Biochemist: A loop tyrosine, its ring and backbone both within a binder's reach, stands out at this site on an N-alpha-acetyltransferase from Hamiltosporidium.

The target is: MDVTYSSLTNYMDLKQIYMLFCETLSEPYSYFTFVSFYIKYRKFCFVAYSDNKIVGAIICKLENDESGYMGMLAVDKKYRRVGIGKCLTQMAVNNFKENGIYLIYLETEAVNYISLNFYEKIGFRKVMFIENYYLNLNDAYRLCLDNRKI

The starting nanobody is: QVQLVESGGGSVQAGGSLRLSCAASGSISSFNRMAWFRQAPGKGREGVAVIFNGGYYRDAVKGRFTISQDNAKNTLYLQMNSLKPEDTAMYYCAALSPGSFYPAGFSSERYNYWGQGTQVTVSS

The predicted pose of the binder on its target:
Amino acid sequence: MDVTYSSLTNYMDLKQIYMLFCETLSEPYSYFTFVSFYIKYRKFCFVAYSDNKIVGAIICKLENDESGYMGMLAVDKKYRRVGIGKCLTQMAVNNFKENGIYLIYLETEAVNYISLNFYEKIGFRKVMFIENYYLNLNDAYRLCLDNRKI
Amino acid sequence: QVQLVESGGGSVQAGGSLRLSCAASGSISSFNRMAWFRQAPGKGREGVAVIFNGGYYRDAVKGRFTISQDNAKNTLYLQMNSLKPEDTAMYYCAALSPGSFYPAGFSSERYNYWGQGTQVTVSS
């Protein structure tokens, strides 16, 4: 399986990435919000390709000038369990570090043990519990990766 | 820059109805999300209803409250039927800007536009 990765620089990919988010995430951004994200933060976003198809994307931004935020991560259902999500996450983390950003945050559903385990193995830790964060009334954990000591 | 102004609050007997309105200074169709929150005395703000491709509701109001919007009038509504004394609160309109990059549901942390509130009082 040949998977290639790049920064999100090709605006022609935006519709395919948006469709991937709508197919895989319970609460995707609106399309307008997603386009605004691209305009402002594209250098913090990464895409995975296989067979001329977008099979994964991670959308990140800066938060409070001193920290990064990982907003959305999606991987095509047919391409899971081959490490695409891990590669995209590691690329985003490394890119934040190269830009002098050492604190990285995200939220995920508190009951989503697969996502929690995934991020915790990368080094993220729970820093906050937020009741009724999502439209389905599910709670969230806010997670933080702190790279300041390395 | 964007202003939200609530109206339609008041006093009503239990079992009655009220319709809250939230007038916006900008186009409401461009917001990522809009919501109604409420705050009873001594309590935190709690989300009541959220509009995002349809209405989402807390269990306590489901079937009694309806959130809707009228893009032509640039107004968000909350129709409140079968009101109960426990619905007594200050009701706030909230919005998440179109450029927002955060999920937002019934927790107030991410909503960045707020009205001043309108009081609803339900007597037995």
């Amino acid at each position: 399986m040949d998977v290639t990765y790049s920064s999100l620089t090709n605006y022609m990919d935006l519709k395919q990435i948006y469709m991937l988010f709508c197919e895989t995430l319970s609460e995707p951004y609106s399309y307008f919000t997603f386009v605004s994200f691209y305009i402002k933060y594209r250098k913090f976003c990464f895409v995975a390709y296989s067979d001329n198809k977008i099979v994964g994307a991670i959308i990140c931004k800066l938060e409070n000038d001193e920290s990064g935020y990982m907003g959305m991560l999606a991987v095509d259902k047919k391409y899971r369990r081959v490490g695409i999500g891990k590669c995209l996450t590691q690329m985003a983390v490394n890119n934040f570090k190269e830009n002098g950003i050492y604190l990285i945050y995200l939220e995920t559903e508190a009951v989503n043990y697969i996502s929690l385990n995934f991020y915790e193995k990368i080094g993220f830790r729970k820093v906050m519990f937020i009741e009724n964060y999502y439209l389905n009334l599910n709670d969230a954990y806010r997670l933080c990766l702190d790279n300041r000591k390395i | 820059q964007v202003q939200l102004v609530e109206s339609g609050g008041g006093s009503v007997q239990a079992g009655g109805s009220l319709r809250l309105s939230c007038a916006a200074s900008g186009s409401i169709s461009s917001f990522n999300r809009m919501a109604w929150f409420r705050q009873a005395p001594g309590k935190g703000r709690e989300g009541v209803a959220v509009i995002f491709n349809g209405g989402y509701y807390r269990d306590a109001v489901k079937g009694r409250f309806t959130i809707s919007q009228d893009n032509a009038k640039n107004t968000l509504y909350l129709q409140m039927n079968s009101l109960k004394p426990e619905d007594t609160a200050m009701y706030y309109c909230a919005a998440l800007s179109p450029g927002s990059f955060y999920p937002a549901g019934f927790s107030s942390e991410r909503y960045n536009y707020w009205g001043q509130g309108t009081q609803v009082t339900v007597s037995s």

Numbering runs sequentially along each chain, with no antibody scheme. How do the two meet?

Structural biologist: All structures and binding changes here are computed, not measured. That tyrosine is the target's Y133. The binder's third recognition loop, CDR3, runs alongside it and the neighbouring N132, while CDR2 rests on the target's L135 and CDR1 reaches its E27. Each design is made from the best design so far and compared with it.

Biochemist: What does the swap D59T do to the binder's affinity?

Structural biologist: Nothing meaningful; predicted affinity holds steady. This CDR2 aspartate has no lasting contact, and threonine only grazes the target's L137, so the position seems peripheral. We keep the starting design.

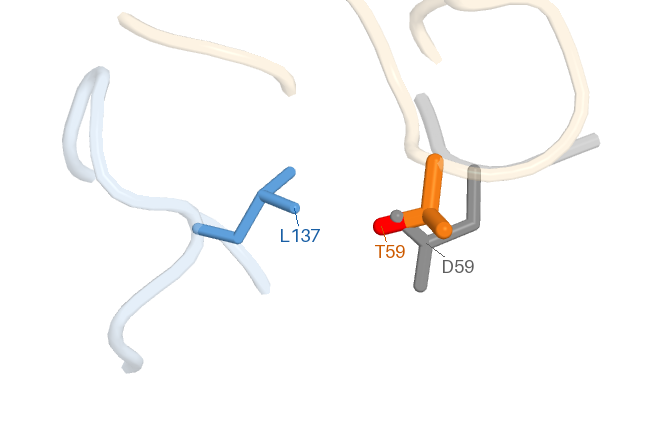
D59T near the target's L137, with the old side chain gray, the new one orange and target residues blue. Dashes in these pictures mark polar contacts in a single prediction; some don't hold up in repeat predictions, and the text doesn't count them.

Biochemist: How do R33L, G105F and F106S together affect the favourability of binding?

Structural biologist: It drops sharply in the prediction, and no reliable pose emerges. In CDR1, R33 forms a salt bridge with the target's E27, which leucine cannot do. In CDR3, G105 and F106 hydrogen-bond backbone to backbone with the target's Y133 and N132, and F106 covers its L135 and L137. Any of the swaps could be responsible.

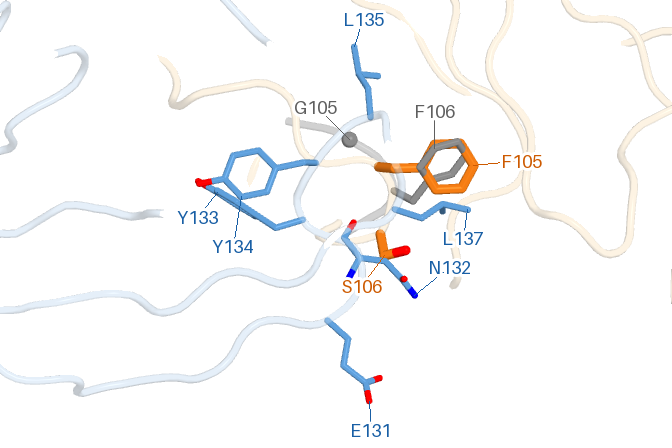
F106S and G105F laid onto the earlier design's pose, beside target residues E131 to L135 and L137.

Biochemist: Is the effect of E109R positive, negative or null?

Structural biologist: Positive, by prediction. The CDR3 glutamate only brushes the target's I130, whereas arginine lies against M128 and I130, despite the like charge of the target's R142. The gain may owe more to removing an acid near the target's E107 than to that packing. This becomes the best design so far.

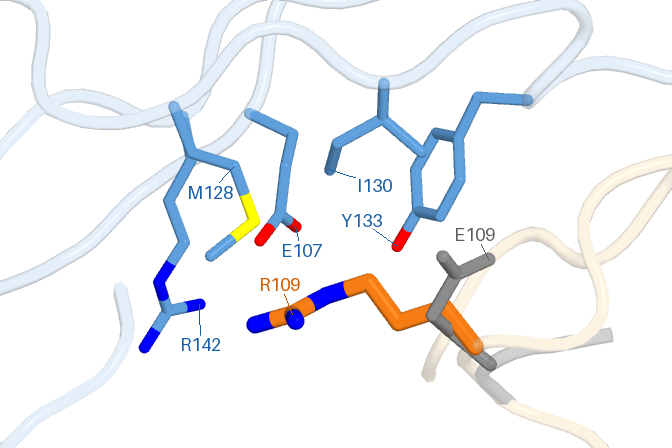
E109R among the target's E107, M128, I130, Y133 and R142.

Biochemist: Does F106Y do anything to binding at all?

Structural biologist: Yes, it is predicted to weaken it. Tyrosine keeps the contacts with the target's N132, L135 and L137, and adds packing on Y134 and a hydrogen bond to the L135 backbone. Those contacts don't explain the loss, though partly burying a hydroxyl beside leucines may cost more than it returns. F106 stays.

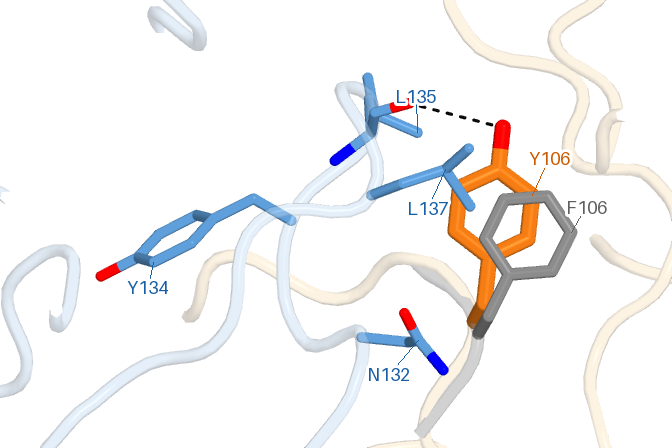
F106Y beside the target's N132, Y134, L135 and L137.

Biochemist: Pick the word for F106V: stronger or weaker?

Structural biologist: Much weaker in the model, with no trustworthy pose. Valine is hydrophobic too, but short and branched, and probably cannot span the target's N132, L135 and L137 as the phenyl ring does.

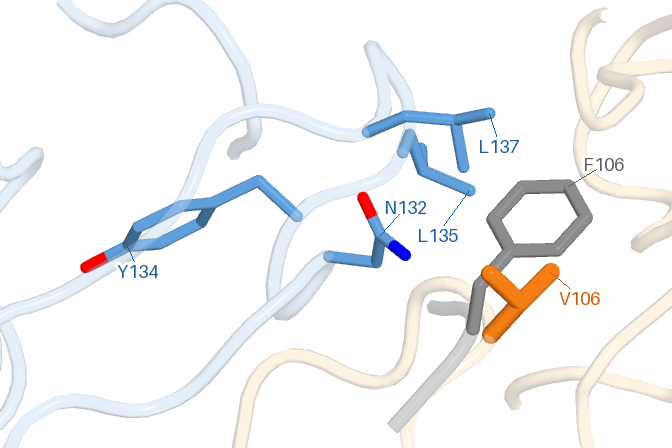
F106V with the target's N132, Y134, L135 and L137.

Biochemist: What does G105R do to affinity?

Structural biologist: It lowers predicted affinity greatly, leaving the binder without a dependable placement. Glycine pairs its backbone with the target's Y133, and such a close approach probably leaves little room for a side chain.

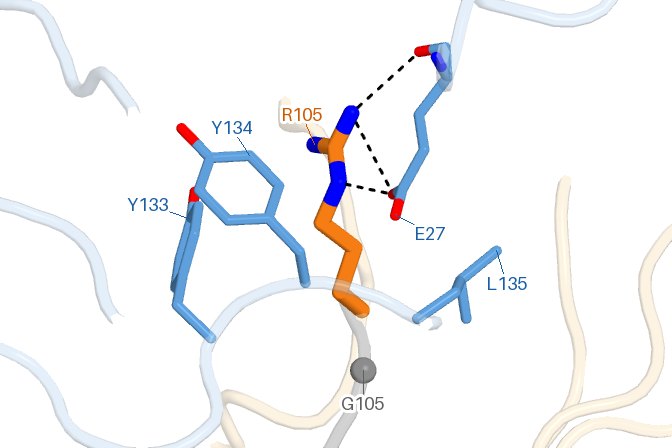
G105R near the target's E27, Y133, Y134 and L135.

Biochemist: How does binding respond to N32Y, F52A and D59T combined?

Structural biologist: Its computed favourability goes up. In CDR1, N32 skims the target's Y29 and T33, while tyrosine settles against T33. In CDR2, alanine gives up most of F52's contact with the target's L135, and T59 grazes L137. The binder's F101 also gains packing on the target's helical T33, S36 and Y41. D59T looks neutral alone, but no swap can be singled out for credit. All three join E109R in the best design so far.

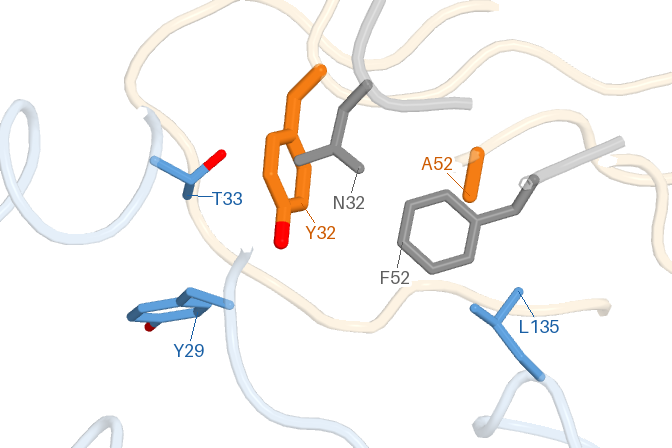
N32Y and F52A with the target's Y29, T33 and L135.

Biochemist: Is G105F alone positive, negative or null?

Structural biologist: Strongly negative in the prediction, and no convincing complex forms. Like arginine, the ring probably crowds the backbone pairing with the target's Y133, which suggests a problem of size more than charge.

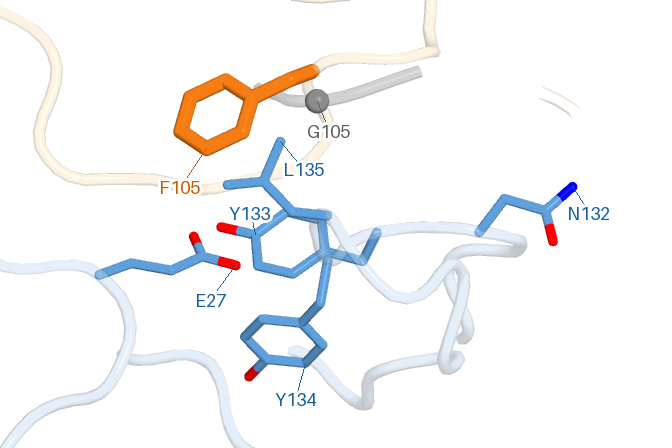
G105F near the target's E27 and N132 to L135.

Biochemist: Does Y32P change binding?

Structural biologist: Not really, it's predicted to be neutral. Proline rests on the target's Y29 where tyrosine rests on T33. The binder's F101 trades the target's T33, S36 and Y41 for G71 and M72, so neither arrangement seems essential. We keep Y32.

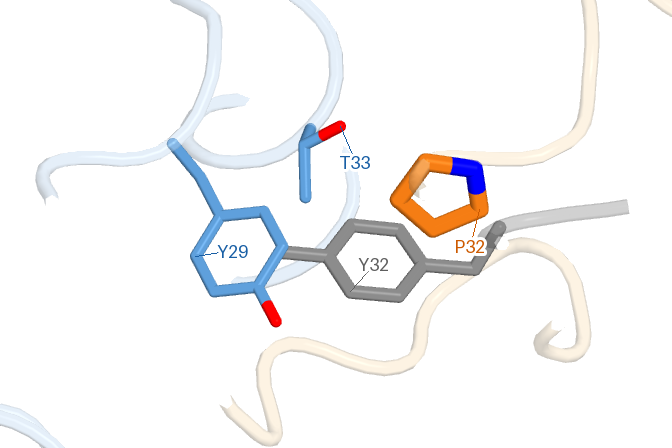
Y32P beside the target's Y29 and T33.

Biochemist: With Y56F, S100G and S107G, is binding stronger or weaker?

Structural biologist: Far weaker, as modelled. In CDR2, F56 still lies on the target's L135, and in CDR3, G100 keeps the backbone hydrogen bond to its K61. But G107 loses serine's backbone pairing with the target's N132 and its packing on Y133. The binder's F106 also switches backbone partners from N132 to Y133. Extra glycines may loosen the loop, though the swaps aren't separated.

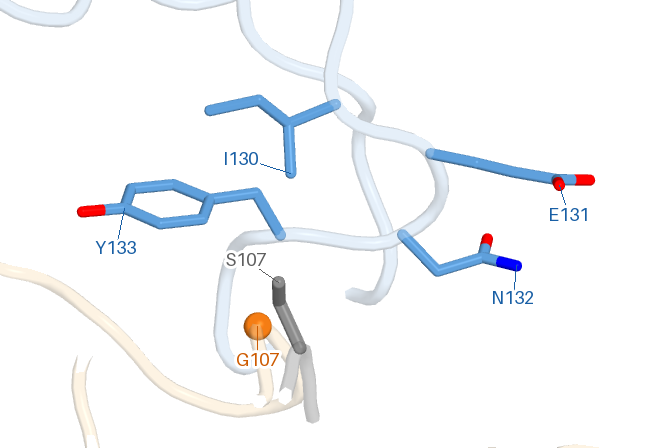
S107G beside the target's I130, E131, N132 and Y133.

Biochemist: What does G105S do to affinity?

Structural biologist: It lowers it in the prediction. Serine packs on the target's Y133 and hydrogen-bonds to its backbone, but glycine's backbone-to-backbone bond is gone, and the binder's Y32 and F101 slip off the target's T33. Even a small side chain seems to shift the fit.

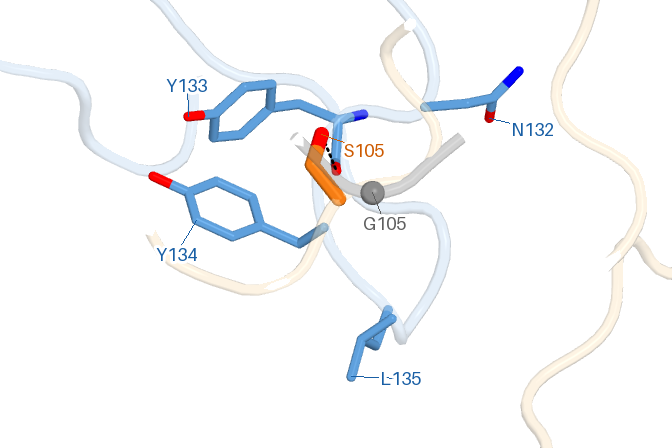
G105S beside the target's N132, Y133, Y134 and L135.

Biochemist: How do R33Y, S100Y and R109Q affect the favourability of binding?

Structural biologist: It is predicted to fall steeply, with no credible pose. The swaps remove the charge that pairs with the target's E27, put a bulky ring where the binder's backbone meets K61, and shorten the side chain lying on M128 and I130. Their shares of the loss are unknown.

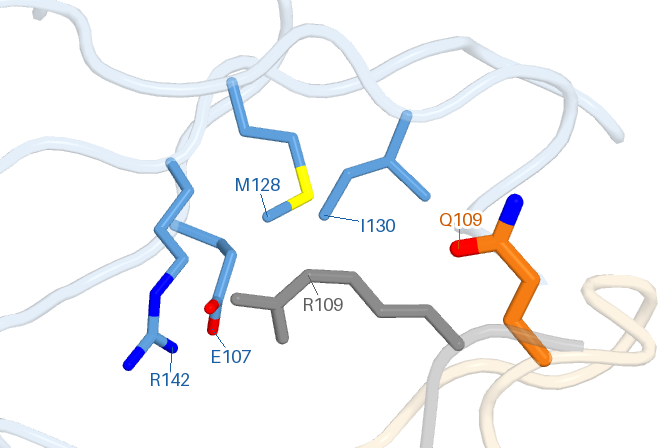
R109Q near the target's E107, M128, I130 and R142.

Biochemist: Is the reverse swap, R109E, positive, negative or null?

Structural biologist: Negative, as computed. Glutamate makes only glancing contact with the target's M128 and I130, and it brings back a negative charge that the target's E107 may repel. R109 stays.

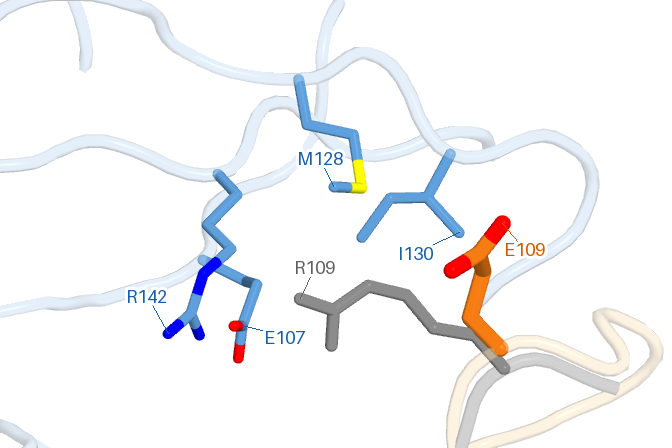
R109E near the target's E107, M128, I130 and R142.

Biochemist: Does R109N do anything to binding?

Structural biologist: Not really; predicted binding is about the same, although asparagine hardly reaches the target's M128. Arginine's packing and positive charge therefore seem dispensable, and avoiding the acid looks like the main thing. The best design so far is unchanged.

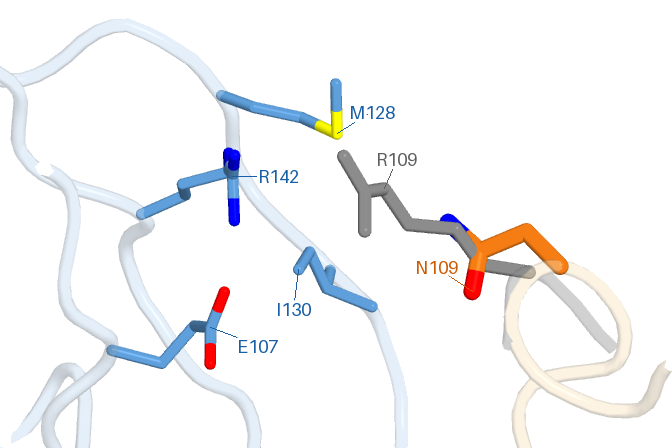
R109N near the target's E107, M128, I130 and R142.

Biochemist: Stronger or weaker with A104G?

Structural biologist: Weaker, by prediction. This CDR3 alanine only skims the target's N132 and Y133, and glycine still skims Y133, so contacts explain little. Losing the methyl may make the loop floppier and costlier to order on binding.

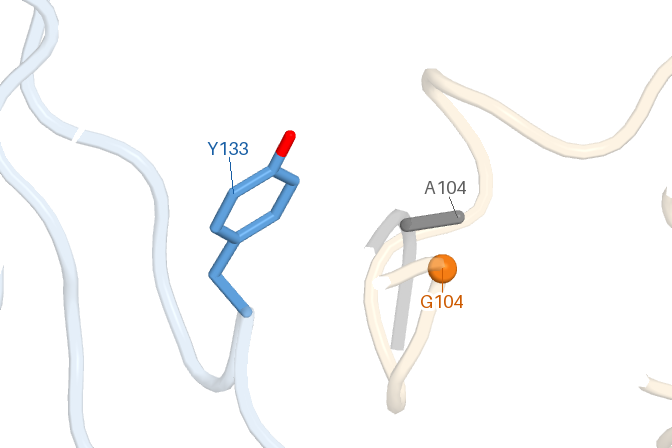
A104G beside the target's Y133.

Biochemist: What do Y32K, G105Y and F106L do to affinity?

Structural biologist: They cut predicted affinity heavily, and the pose becomes uncertain. The binder loses its rings against the target's T33 and against L135 and L137, while gaining bulk beside Y133. G105Y is a plausible culprit, given the other swaps there, but it isn't isolated.

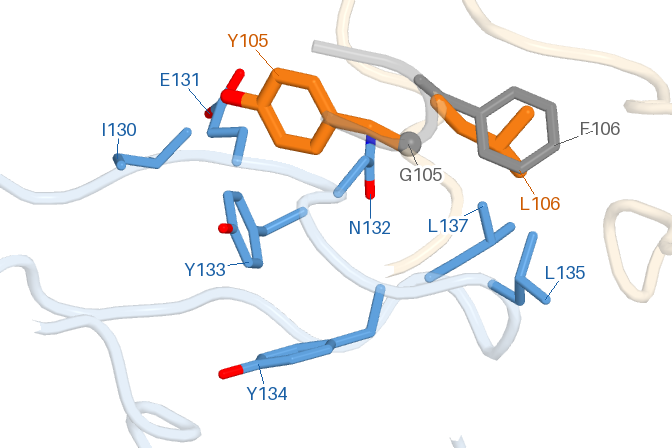
F106L and G105Y along target residues I130 to L135 and L137.

Biochemist: How is binding affected by Y56N, Y102A and R109G?

Structural biologist: Its modelled favourability goes far down, with no reliable placement. In CDR3, Y102 hydrogen-bonds to the target's K61 and E63 and packs on Y69, which alanine's methyl can hardly replace. The side chains covering the target's L135, M128 and I130 shrink or vanish too, so the cause may be shared.

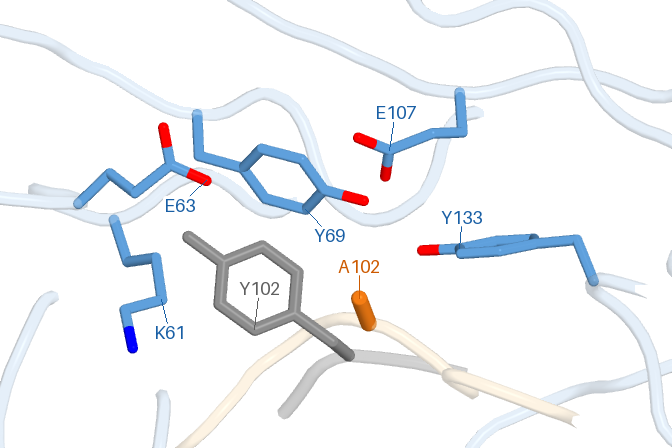
Y102A with the target's K61, E63, Y69, E107 and Y133.

Biochemist: Are Y32F, Y102E and R109E together positive, negative or null?

Structural biologist: Strongly negative in the prediction, with no dependable pose. Y32F keeps a ring for the target's T33, but Y102E replaces one with an acid near the target's E63, inviting repulsion. R109E is already unfavourable alone, and the other swaps may compound it.

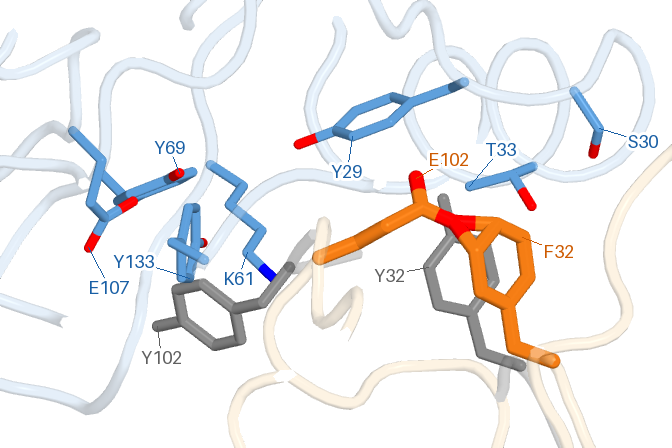
Y102E and Y32F with the target's Y29, T33, K61, Y69, E107 and Y133.

Biochemist: Which design is best overall?

Structural biologist: The one carrying N32Y, F52A, D59T and E109R. It is predicted to bind far better than the start, with moderate confidence in the modelled interface.

Its sequence is: QVQLVESGGGSVQAGGSLRLSCAASGSISSFYRMAWFRQAPGKGREGVAVIANGGYYRTAVKGRFTISQDNAKNTLYLQMNSLKPEDTAMYYCAALSPGSFYPAGFSSRRYNYWGQGTQVTVSS

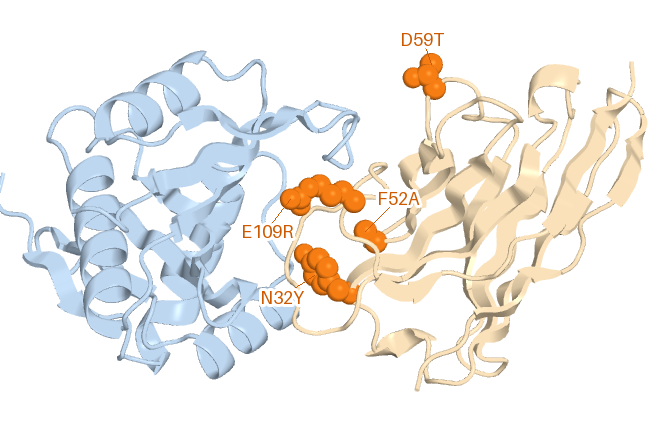
The final complex, with the target pale blue, the binder pale orange and side chains that differ from the start as orange spheres.

Biochemist: So what does this target want from a binder?

Structural biologist: The predictions favor a CDR3 whose backbone pairs with the target's N132 and Y133. That means glycine at binder position 105, alanine over glycine at 104, and phenylalanine at 106 to cover the target's L135 and L137. Position 109 takes arginine or neutral asparagine, while 32 accepts tyrosine or proline.

Other binder contacts look worth keeping, though no single swap tests them. F101 lies against the target's F37 and K61, and Y102 bonds to K61 and E63. S107 pairs with the target's N132, while V50 and Y56 cover L135. R33 forms a salt bridge with the target's E27, as R110 does with E63 and E107.

In the binder, the predictions argue against any side chain at 105, a smaller or hydroxyl-bearing one at 106, extra glycines in CDR3, and glutamate at 109.